# Mutating a minibinder against a bacterial four helix bundle protein

Target, a bacterial four helix bundle protein (possibly one domain of it): MESKKYRHPQIFADVLVLYKQYFQAHSNLPKLFRVTIGSEILSELSSLMRLITLANFKKENSEDWKEAISCLKDIRSRVELLKSYFFVAWEMKLISHGFYADVSNRIESISKQAARWEAWIRKQLTNNKHRS

Starting binder: MIERVGDYLMVYVRVPLKDGRVAKLFIVFKRDDGDDGDGDEGLRVAHILKLSRDREAAIAALRFILENYDFSPRVRRRLERELRELEAQ

Modelled complex:
């Protein structure tokens, strides 16, 4: 039987690594960028951690699973915002190509993990409907 | 707030809304290659980032700046396009 391990611990760890990567670059960015876009980056990363935690606790019944799907959709929307923020920093030459590639790859991994987690929950909901 | 970084000009705009919220826009302008002037004619809108997640707030903020600030025709057309795209969603 294929592993039943859930992927949310890895997705949380990836968000923490992304937070650390950004935090190390933050002080080198122009002040206006830091107090506006940088503040939003930190806020979105905090929101991702909160939403992942909430989704992880919503496992007891089909209503919980619907709430988890809502959290995961929100996670994916916020990931798109993060992509935009880092794209602007890169276009303005505020971050290196290598840094941009690293954060972009990690953001894409987070997005894929959220999508796979959502798909898994949706499959559970479908299976429960057929069993009842 | 305004800050220049190379050929880019970053502009942060806060627009108070009727319900007490403050809409926040971050606009990046890019100066044309070879344009040494300080005037608006050489600037293009490179990016518009809404820092409020509310679409209605972004619409209100764009309307406010279009009504209260003078822009070159090129910049005005770009901002008006953004507004139309938001309103069409």
């Amino acid at each position: 039987m294929e592993s039943k391990k859930y992927r949310h611990p890895q997705i949380f760890a990836d968000v923490l690594v992304l937070y650390k990567q950004y935090f190390q670059a933050h002080s080198n960015l122009p002040k206006l960028f830091r107090v506006t876009i940088g503040s939003e980056i930190l806020s979105e990363l905090s929101s991702l951690m909160r939403l992942i935690t909430l989704a992880n606790f919503k496992k007891e019944n089909s209503e919980d699973w619907k709430e988890a799907i809502s959290c995961l959709k929100d996670i994916r929307s916020r990931v798109e915002l993060l992509k935009s923020y880092f794209f602007v920093a890169w276009e303005m030459k505020l971050i290196s190509h290598g840094f941009y590639a690293d954060v972009s790859n990690r953001i894409e991994s987070i997005s894929k993990q959220a999508a796979r987690w959502e798909a898994w929950i949706r499959k559970q909901l479908t299976n429960n409907k057929h069993r009842s | 707030m305004i800050e220049r970084v190379g050929d880019y000009l970053m502009v942060y705009v806060r627009v108070p809304l009727k319900d007490g919220r403050v809409a926040k826009l971050f606009i990046v302008f890019k100066r044309d290659d070879g344009d040494d002037g300080d005037g608006d004619e050489g600037l293009r809108v490179a990016h518009i980032l809404k820092l409020s997640r509310d679409r209605e707030a972004a619409i209100a903020a764009l309307r406010f700046i279009l009504e209260n600030y003078d822009f070159s025709p090129r910049v005005r057309r770009r901002l008006e396009r953004e507004l139309r795209e938001l309103e069409a969603q």

All structures here are modeled, so every effect on binding is a prediction rather than a measurement.

## E3R

What does E3R, a charge reversal in the binder's first strand, do?

Result: Predicted affinity decreases relative to the starting design, our reference. E3 rests against target L32 and hydrogen-bonds to its backbone. The mutant has no reliable placement, suggesting that long, positive arginine suits this spot poorly.

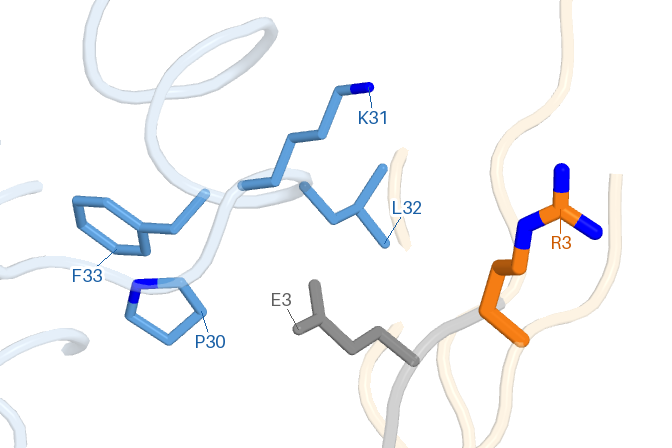
E3R overlaid on the reference pose near target P30 to F33, with the old side chain gray, the new orange and target residues blue. Each close-up shows one of several predicted models, with close polar atoms joined by dashes; the text follows the consensus of the predictions, so the two can differ.

## M10V

How does M10V, in the binder's second strand, fare?

Result: It decreases predicted affinity. M10 touches target P30, L32, F33 and M92, while the mutant's position is uncertain. Valine is probably too short to span this hydrophobic patch.

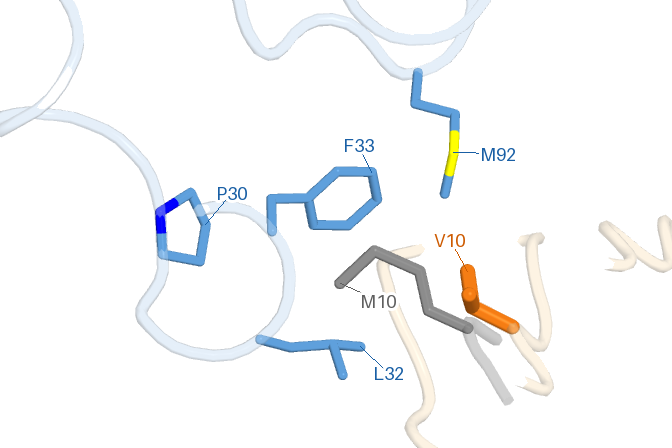
M10V with target P30, L32, F33 and M92.

## Y8F, L49G and R53K

What follows from combining Y8F, L49G and R53K?

Result: Predicted affinity decreases, and no dependable pose emerges. Binder Y8 hydrogen-bonds to the backbone of target E91, which phenylalanine's side chain cannot do. Glycine removes the strand side chain covering target I37 and V88. Either could matter, as could the loop mutation R53K.

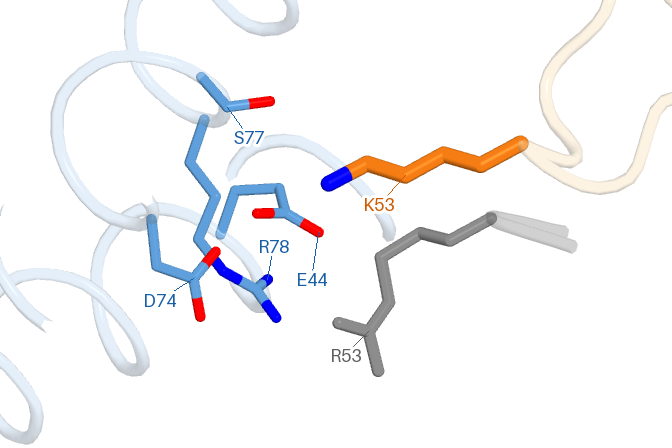
R53K with target E44, D74, S77 and R78.

## E3Q and R53K

What if R53K is paired with E3Q?

Result: Predicted affinity increases, making this mutant the reference. Binder Q3 preserves the contacts with target L32. R53 lies against the similarly charged target R78; K53 remains near it but forms salt bridges with target E40 and E44 and touches L81. These bridges plausibly help, though neither mutation is tested alone.

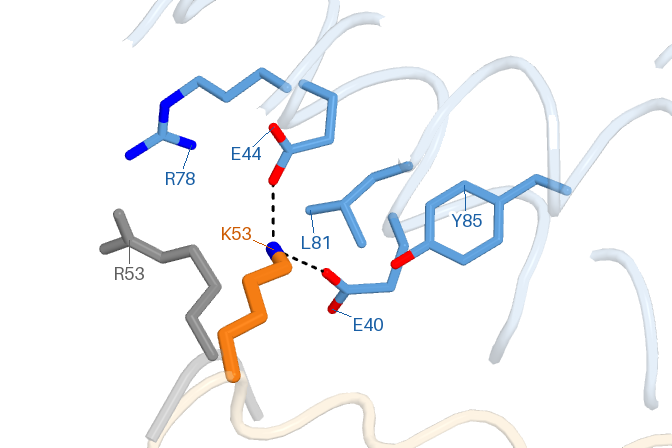
R53K with target E40, E44, R78, L81 and Y85.

## Y8L, Y12R and F26I

What happens when Y8L, Y12R and F26I replace three aromatic strand residues?

Result: Predicted affinity decreases sharply, with no trustworthy pose. In the reference, binder Y8 meets target E91 and M92, Y12 meets L32 and T36, and F26 meets T36 and I37. Lost ring surface or a charge beside L32 could be responsible.

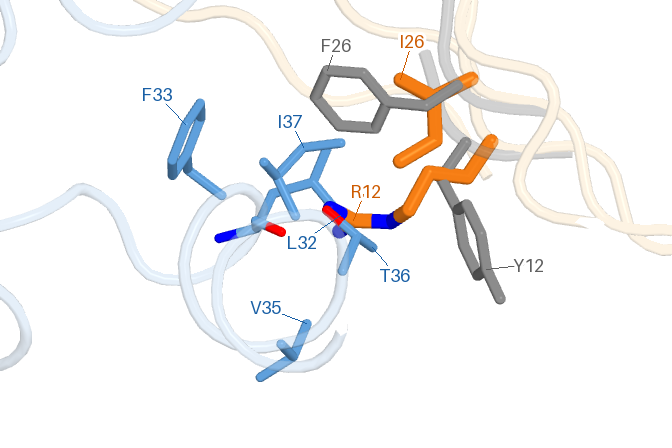
Y12R and F26I overlaid on the reference pose near target L32, T36 and I37.

## V5I, Y8H and Y12V

How do V5I, Y8H and Y12V act together?

Result: There is a large decrease in predicted affinity. The mutations enlarge the binder residue touching target P30 and shrink both tyrosines. Without a credible pose, their effects cannot be separated.

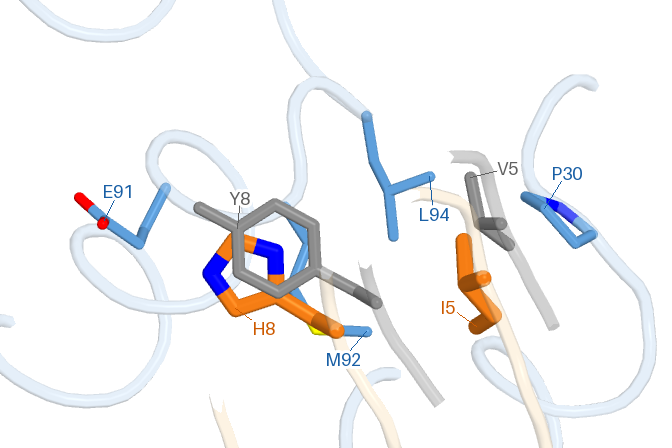
V5I and Y8H with target P30, E91, M92 and L94.

## I2A

What comes of trimming the binder's first strand with I2A?

Result: Predicted affinity increases, and the reference now includes A2. Both side chains only graze target L32, so the contacts do not explain the gain.

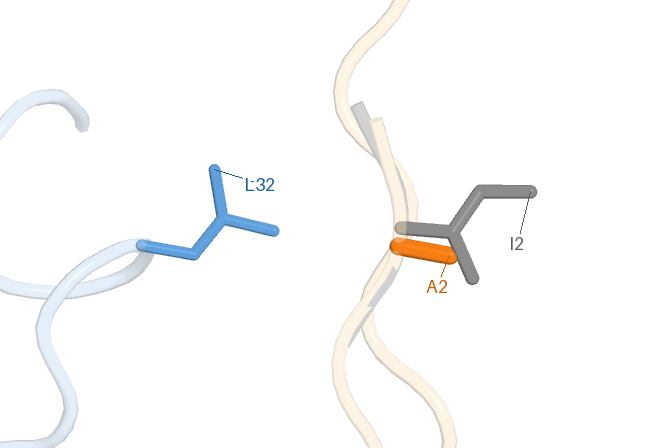
I2A beside target L32.

## V28I

What does V28I do in the binder's third strand?

Result: Predicted affinity decreases. Both residues touch target M92, but binder M10 loses contact with target P30. The extra methyl group may nudge its neighbors, though the link to the outcome is uncertain.

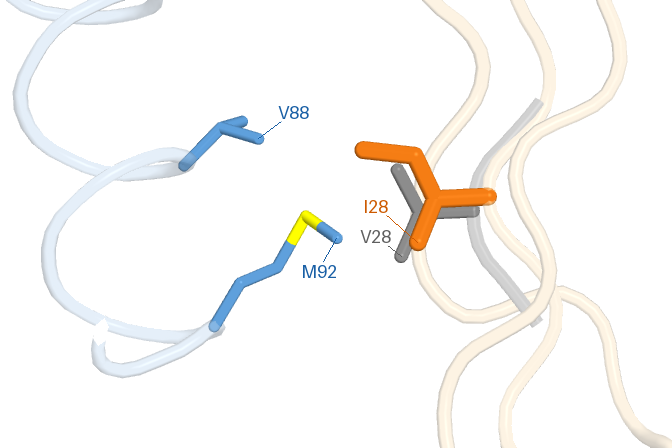
V28I with target V88 and M92.

## F26L

How does the same strand respond to F26L?

Result: Predicted affinity increases, giving a new reference. Leucine keeps the contacts with target T36 and I37, and binder V5 gains target M92, while binder M10 loses target P30 and binder L51 loses target I37. The smaller side chain may let the sheet settle differently. Losing the M10 contact is evidently not decisive by itself.

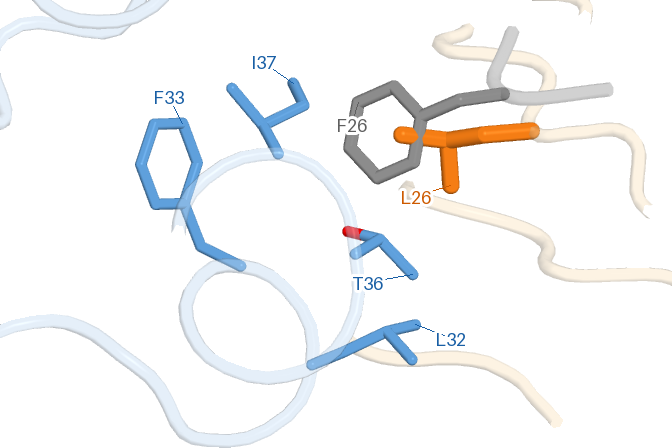
F26L with target L32, F33, T36 and I37.

## Q3Y

What is the effect of placing a ring at binder position 3 with Q3Y?

Result: Predicted affinity decreases steeply, and the binder cannot be placed reliably. Glutamine, like glutamate, hydrogen-bonds to the backbone of target L32. Tyrosine, like arginine, may be too large to keep that geometry.

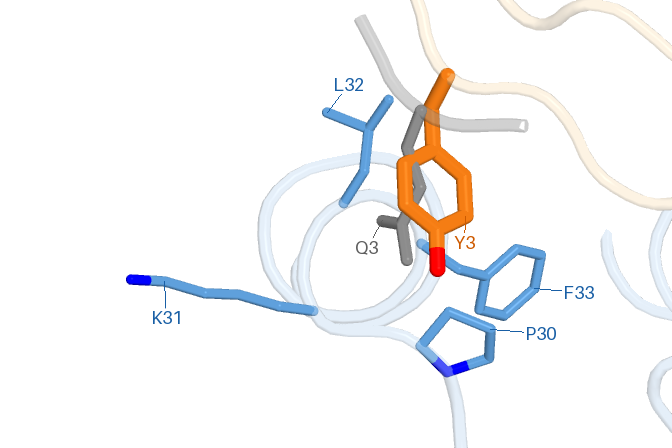
Q3Y with target P30, K31, L32 and F33.

## H47F and L51V

What do H47F, in the fourth strand, and L51V, in the following loop, do together?

Result: They greatly decrease predicted affinity and leave the pose unresolved. Binder H47 touches target F87 and V88 and hydrogen-bonds to E91, a bond phenylalanine cannot supply. Valine also shortens the side chain touching target T36. This mutant cannot distinguish the two effects.

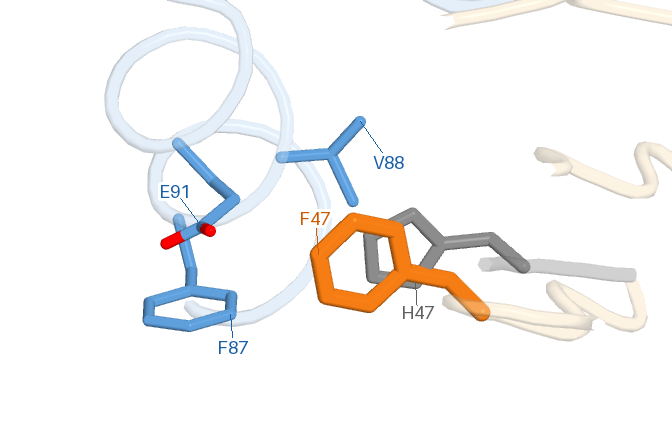
H47F with target F87, V88 and E91.

## V5K and Y8E

What happens when V5K and Y8E add charges to the binder?

Result: A large decrease in predicted affinity follows, with no settled pose. Lysine replaces a valine nestled against the nonpolar target P30, M92 and L94. Glutamate replaces the tyrosine beside acidic target E91. Both look chemically mismatched.

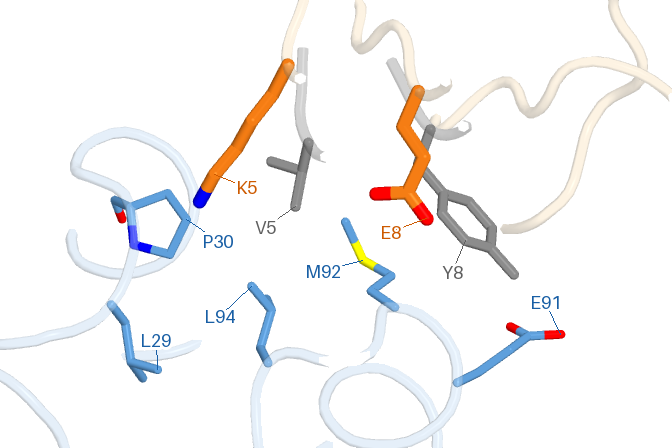
V5K and Y8E overlaid on the reference pose near target P30, E91, M92 and L94.

## Y12F

What does removing a binder hydroxyl with Y12F do?

Result: Predicted affinity decreases sharply. Phenylalanine still touches target L32 and T36, and Y12 shows no hydrogen bond to the target. The hydroxyl seems to matter, but the contacts do not reveal why.

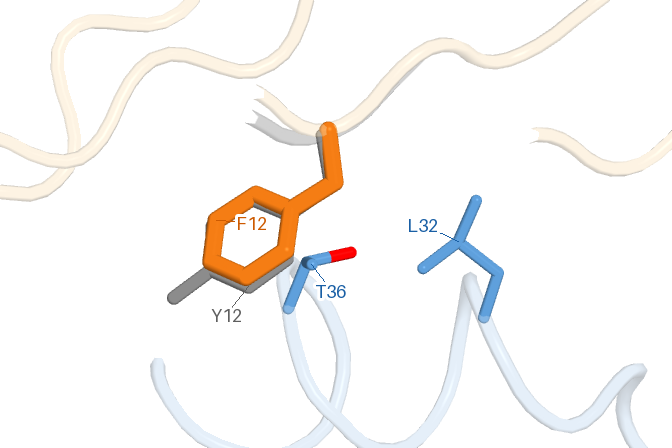
Y12F with target L32 and T36.

## Y8W, Y12E and L26F

How does the binder fare with Y8W, Y12E and L26F?

Result: Predicted affinity decreases greatly, and the placement is unreliable. The mutant enlarges the ring beside target E91, puts a charge beside target L32 and undoes the favorable F26L. Any of these could contribute.

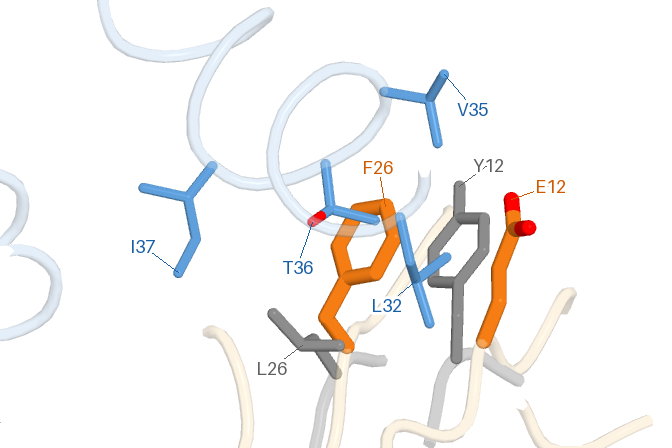
L26F and Y12E overlaid on the reference pose near target L32, T36 and I37.

## L51V

What does L51V do alone?

Result: It strongly decreases predicted affinity, leaving no dependable pose. Valine may not reach target T36 as leucine does. This mutation could account for the earlier double mutant's decline, so the effect of H47F remains unknown.

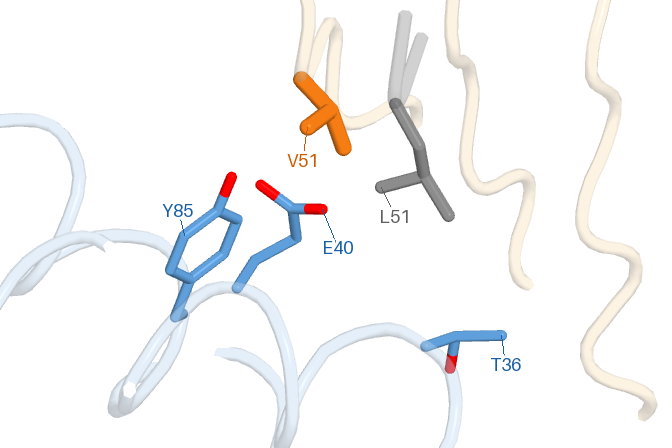
L51V with target T36, E40 and Y85.

## Y12I

How does Y12I, an aliphatic replacement in the binder's second strand, perform?

Result: Predicted affinity decreases steeply, and the pose becomes uncertain. Together with Y12F, this suggests that hydrophobicity alone is insufficient against target L32 and T36.

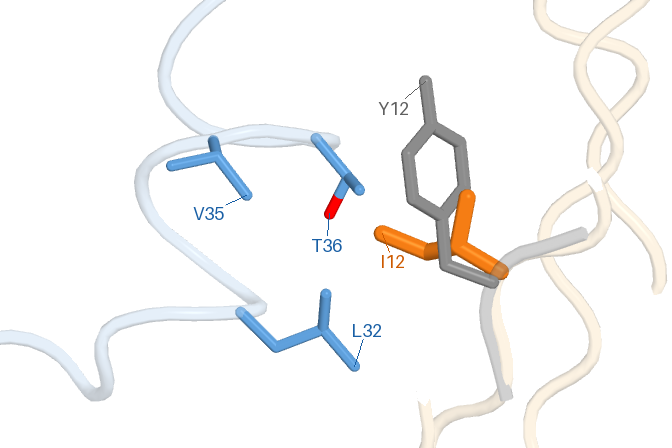
Y12I overlaid on the reference pose near target L32, V35 and T36.

## A58V

What does A58V do in the binder's first helix?

Result: Predicted affinity decreases. Neither residue touches the target consistently, although binder L51 gains contact with target E40. The cause may be indirect, since valine favors helices less than alanine does.

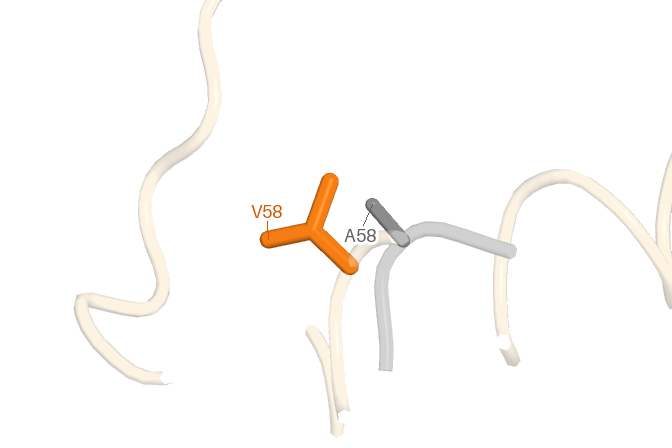
A58V, with no target residue close enough to draw.

## A2M, Q3R and M10R

What follows from A2M, Q3R and M10R?

Result: The decrease in predicted affinity is large, and no convincing pose remains. The mutant reverses the trimming at binder position 2, brings back arginine at 3 and puts a charge against the hydrophobic target L32, F33 and M92. Their shares are unknown.

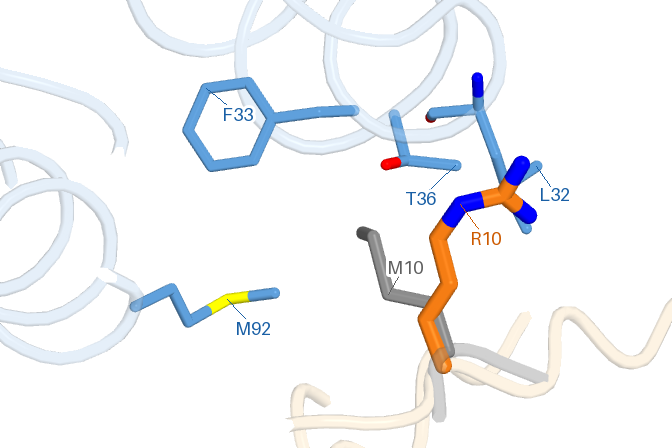
M10R overlaid on the reference pose near target L32, F33, T36 and M92.

## V28I, F64Y and V75I

What if V28I accompanies the binder helix mutations F64Y and V75I?

Result: Predicted affinity increases, and this mutant becomes the reference. Binder I28 touches target M92 as valine does, while positions 64 and 75 make no lasting target contact. V28I alone is unfavorable in an earlier reference, so the helix mutations or the intervening F26L may change its context. The contacts do not settle this.

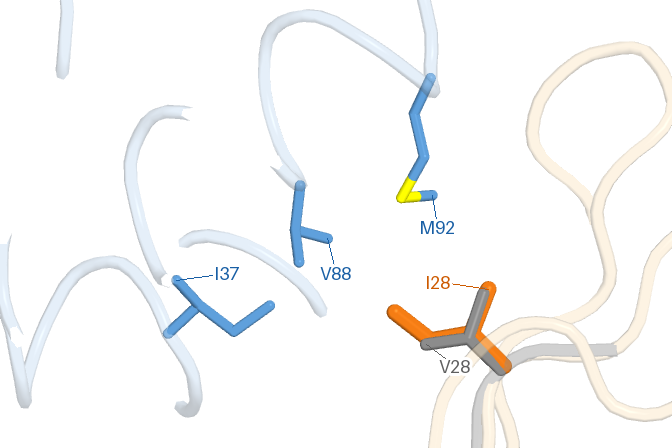
V28I with target I37, V88 and M92.

## The final design

The best design carries I2A, E3Q, F26L, V28I, R53K, F64Y and V75I. Its interface is modeled with confidence, and its predicted affinity is far above that of the start.

Final binder: MAQRVGDYLMVYVRVPLKDGRVAKLLIIFKRDDGDDGDGDEGLRVAHILKLSKDREAAIAALRYILENYDFSPRIRRRLERELRELEAQ

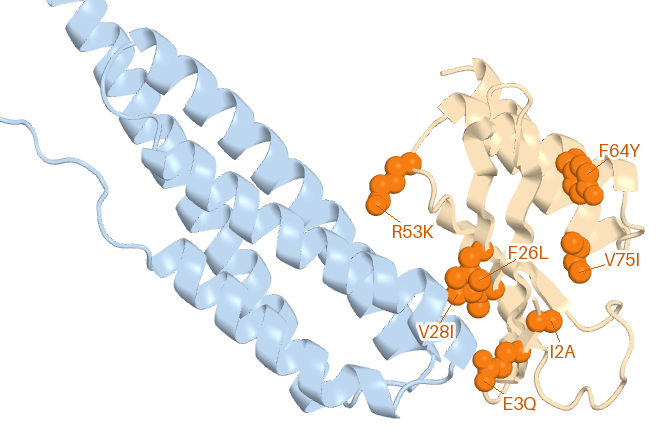
The final complex, with the target pale blue, the binder pale orange and side chains that differ from the start as orange spheres.

## What this target wants

The predictions favor a binder sheet that lays nonpolar side chains across the target's helices. Binder V5 covers target P30, M92 and L94, and the long M10 spans L32, F33 and M92. Binder L26, preferred to phenylalanine, meets target T36 and I37, with binder L49 on I37, L51 on T36 and I28 on M92.

Polar contacts accompany this patch. Binder Q3 hydrogen-bonds to the backbone of target L32, binder Y8 to the backbone of E91, and binder H47 to E91, while binder K53 pairs with target E40 and E44. Support for Y8, H47, L49, V5 and K53 comes only from modeled contacts and combined mutations. Binder position 12 favors tyrosine over both phenylalanine and isoleucine.

The predictions argue against shortening binder M10 or L51 to valine, placing arginine or tyrosine at position 3, replacing Y12 and, less directly, adding charge to the hydrophobic patch. Positions with little or no target contact, such as 2 and 58, can also shift predicted affinity and deserve testing one at a time.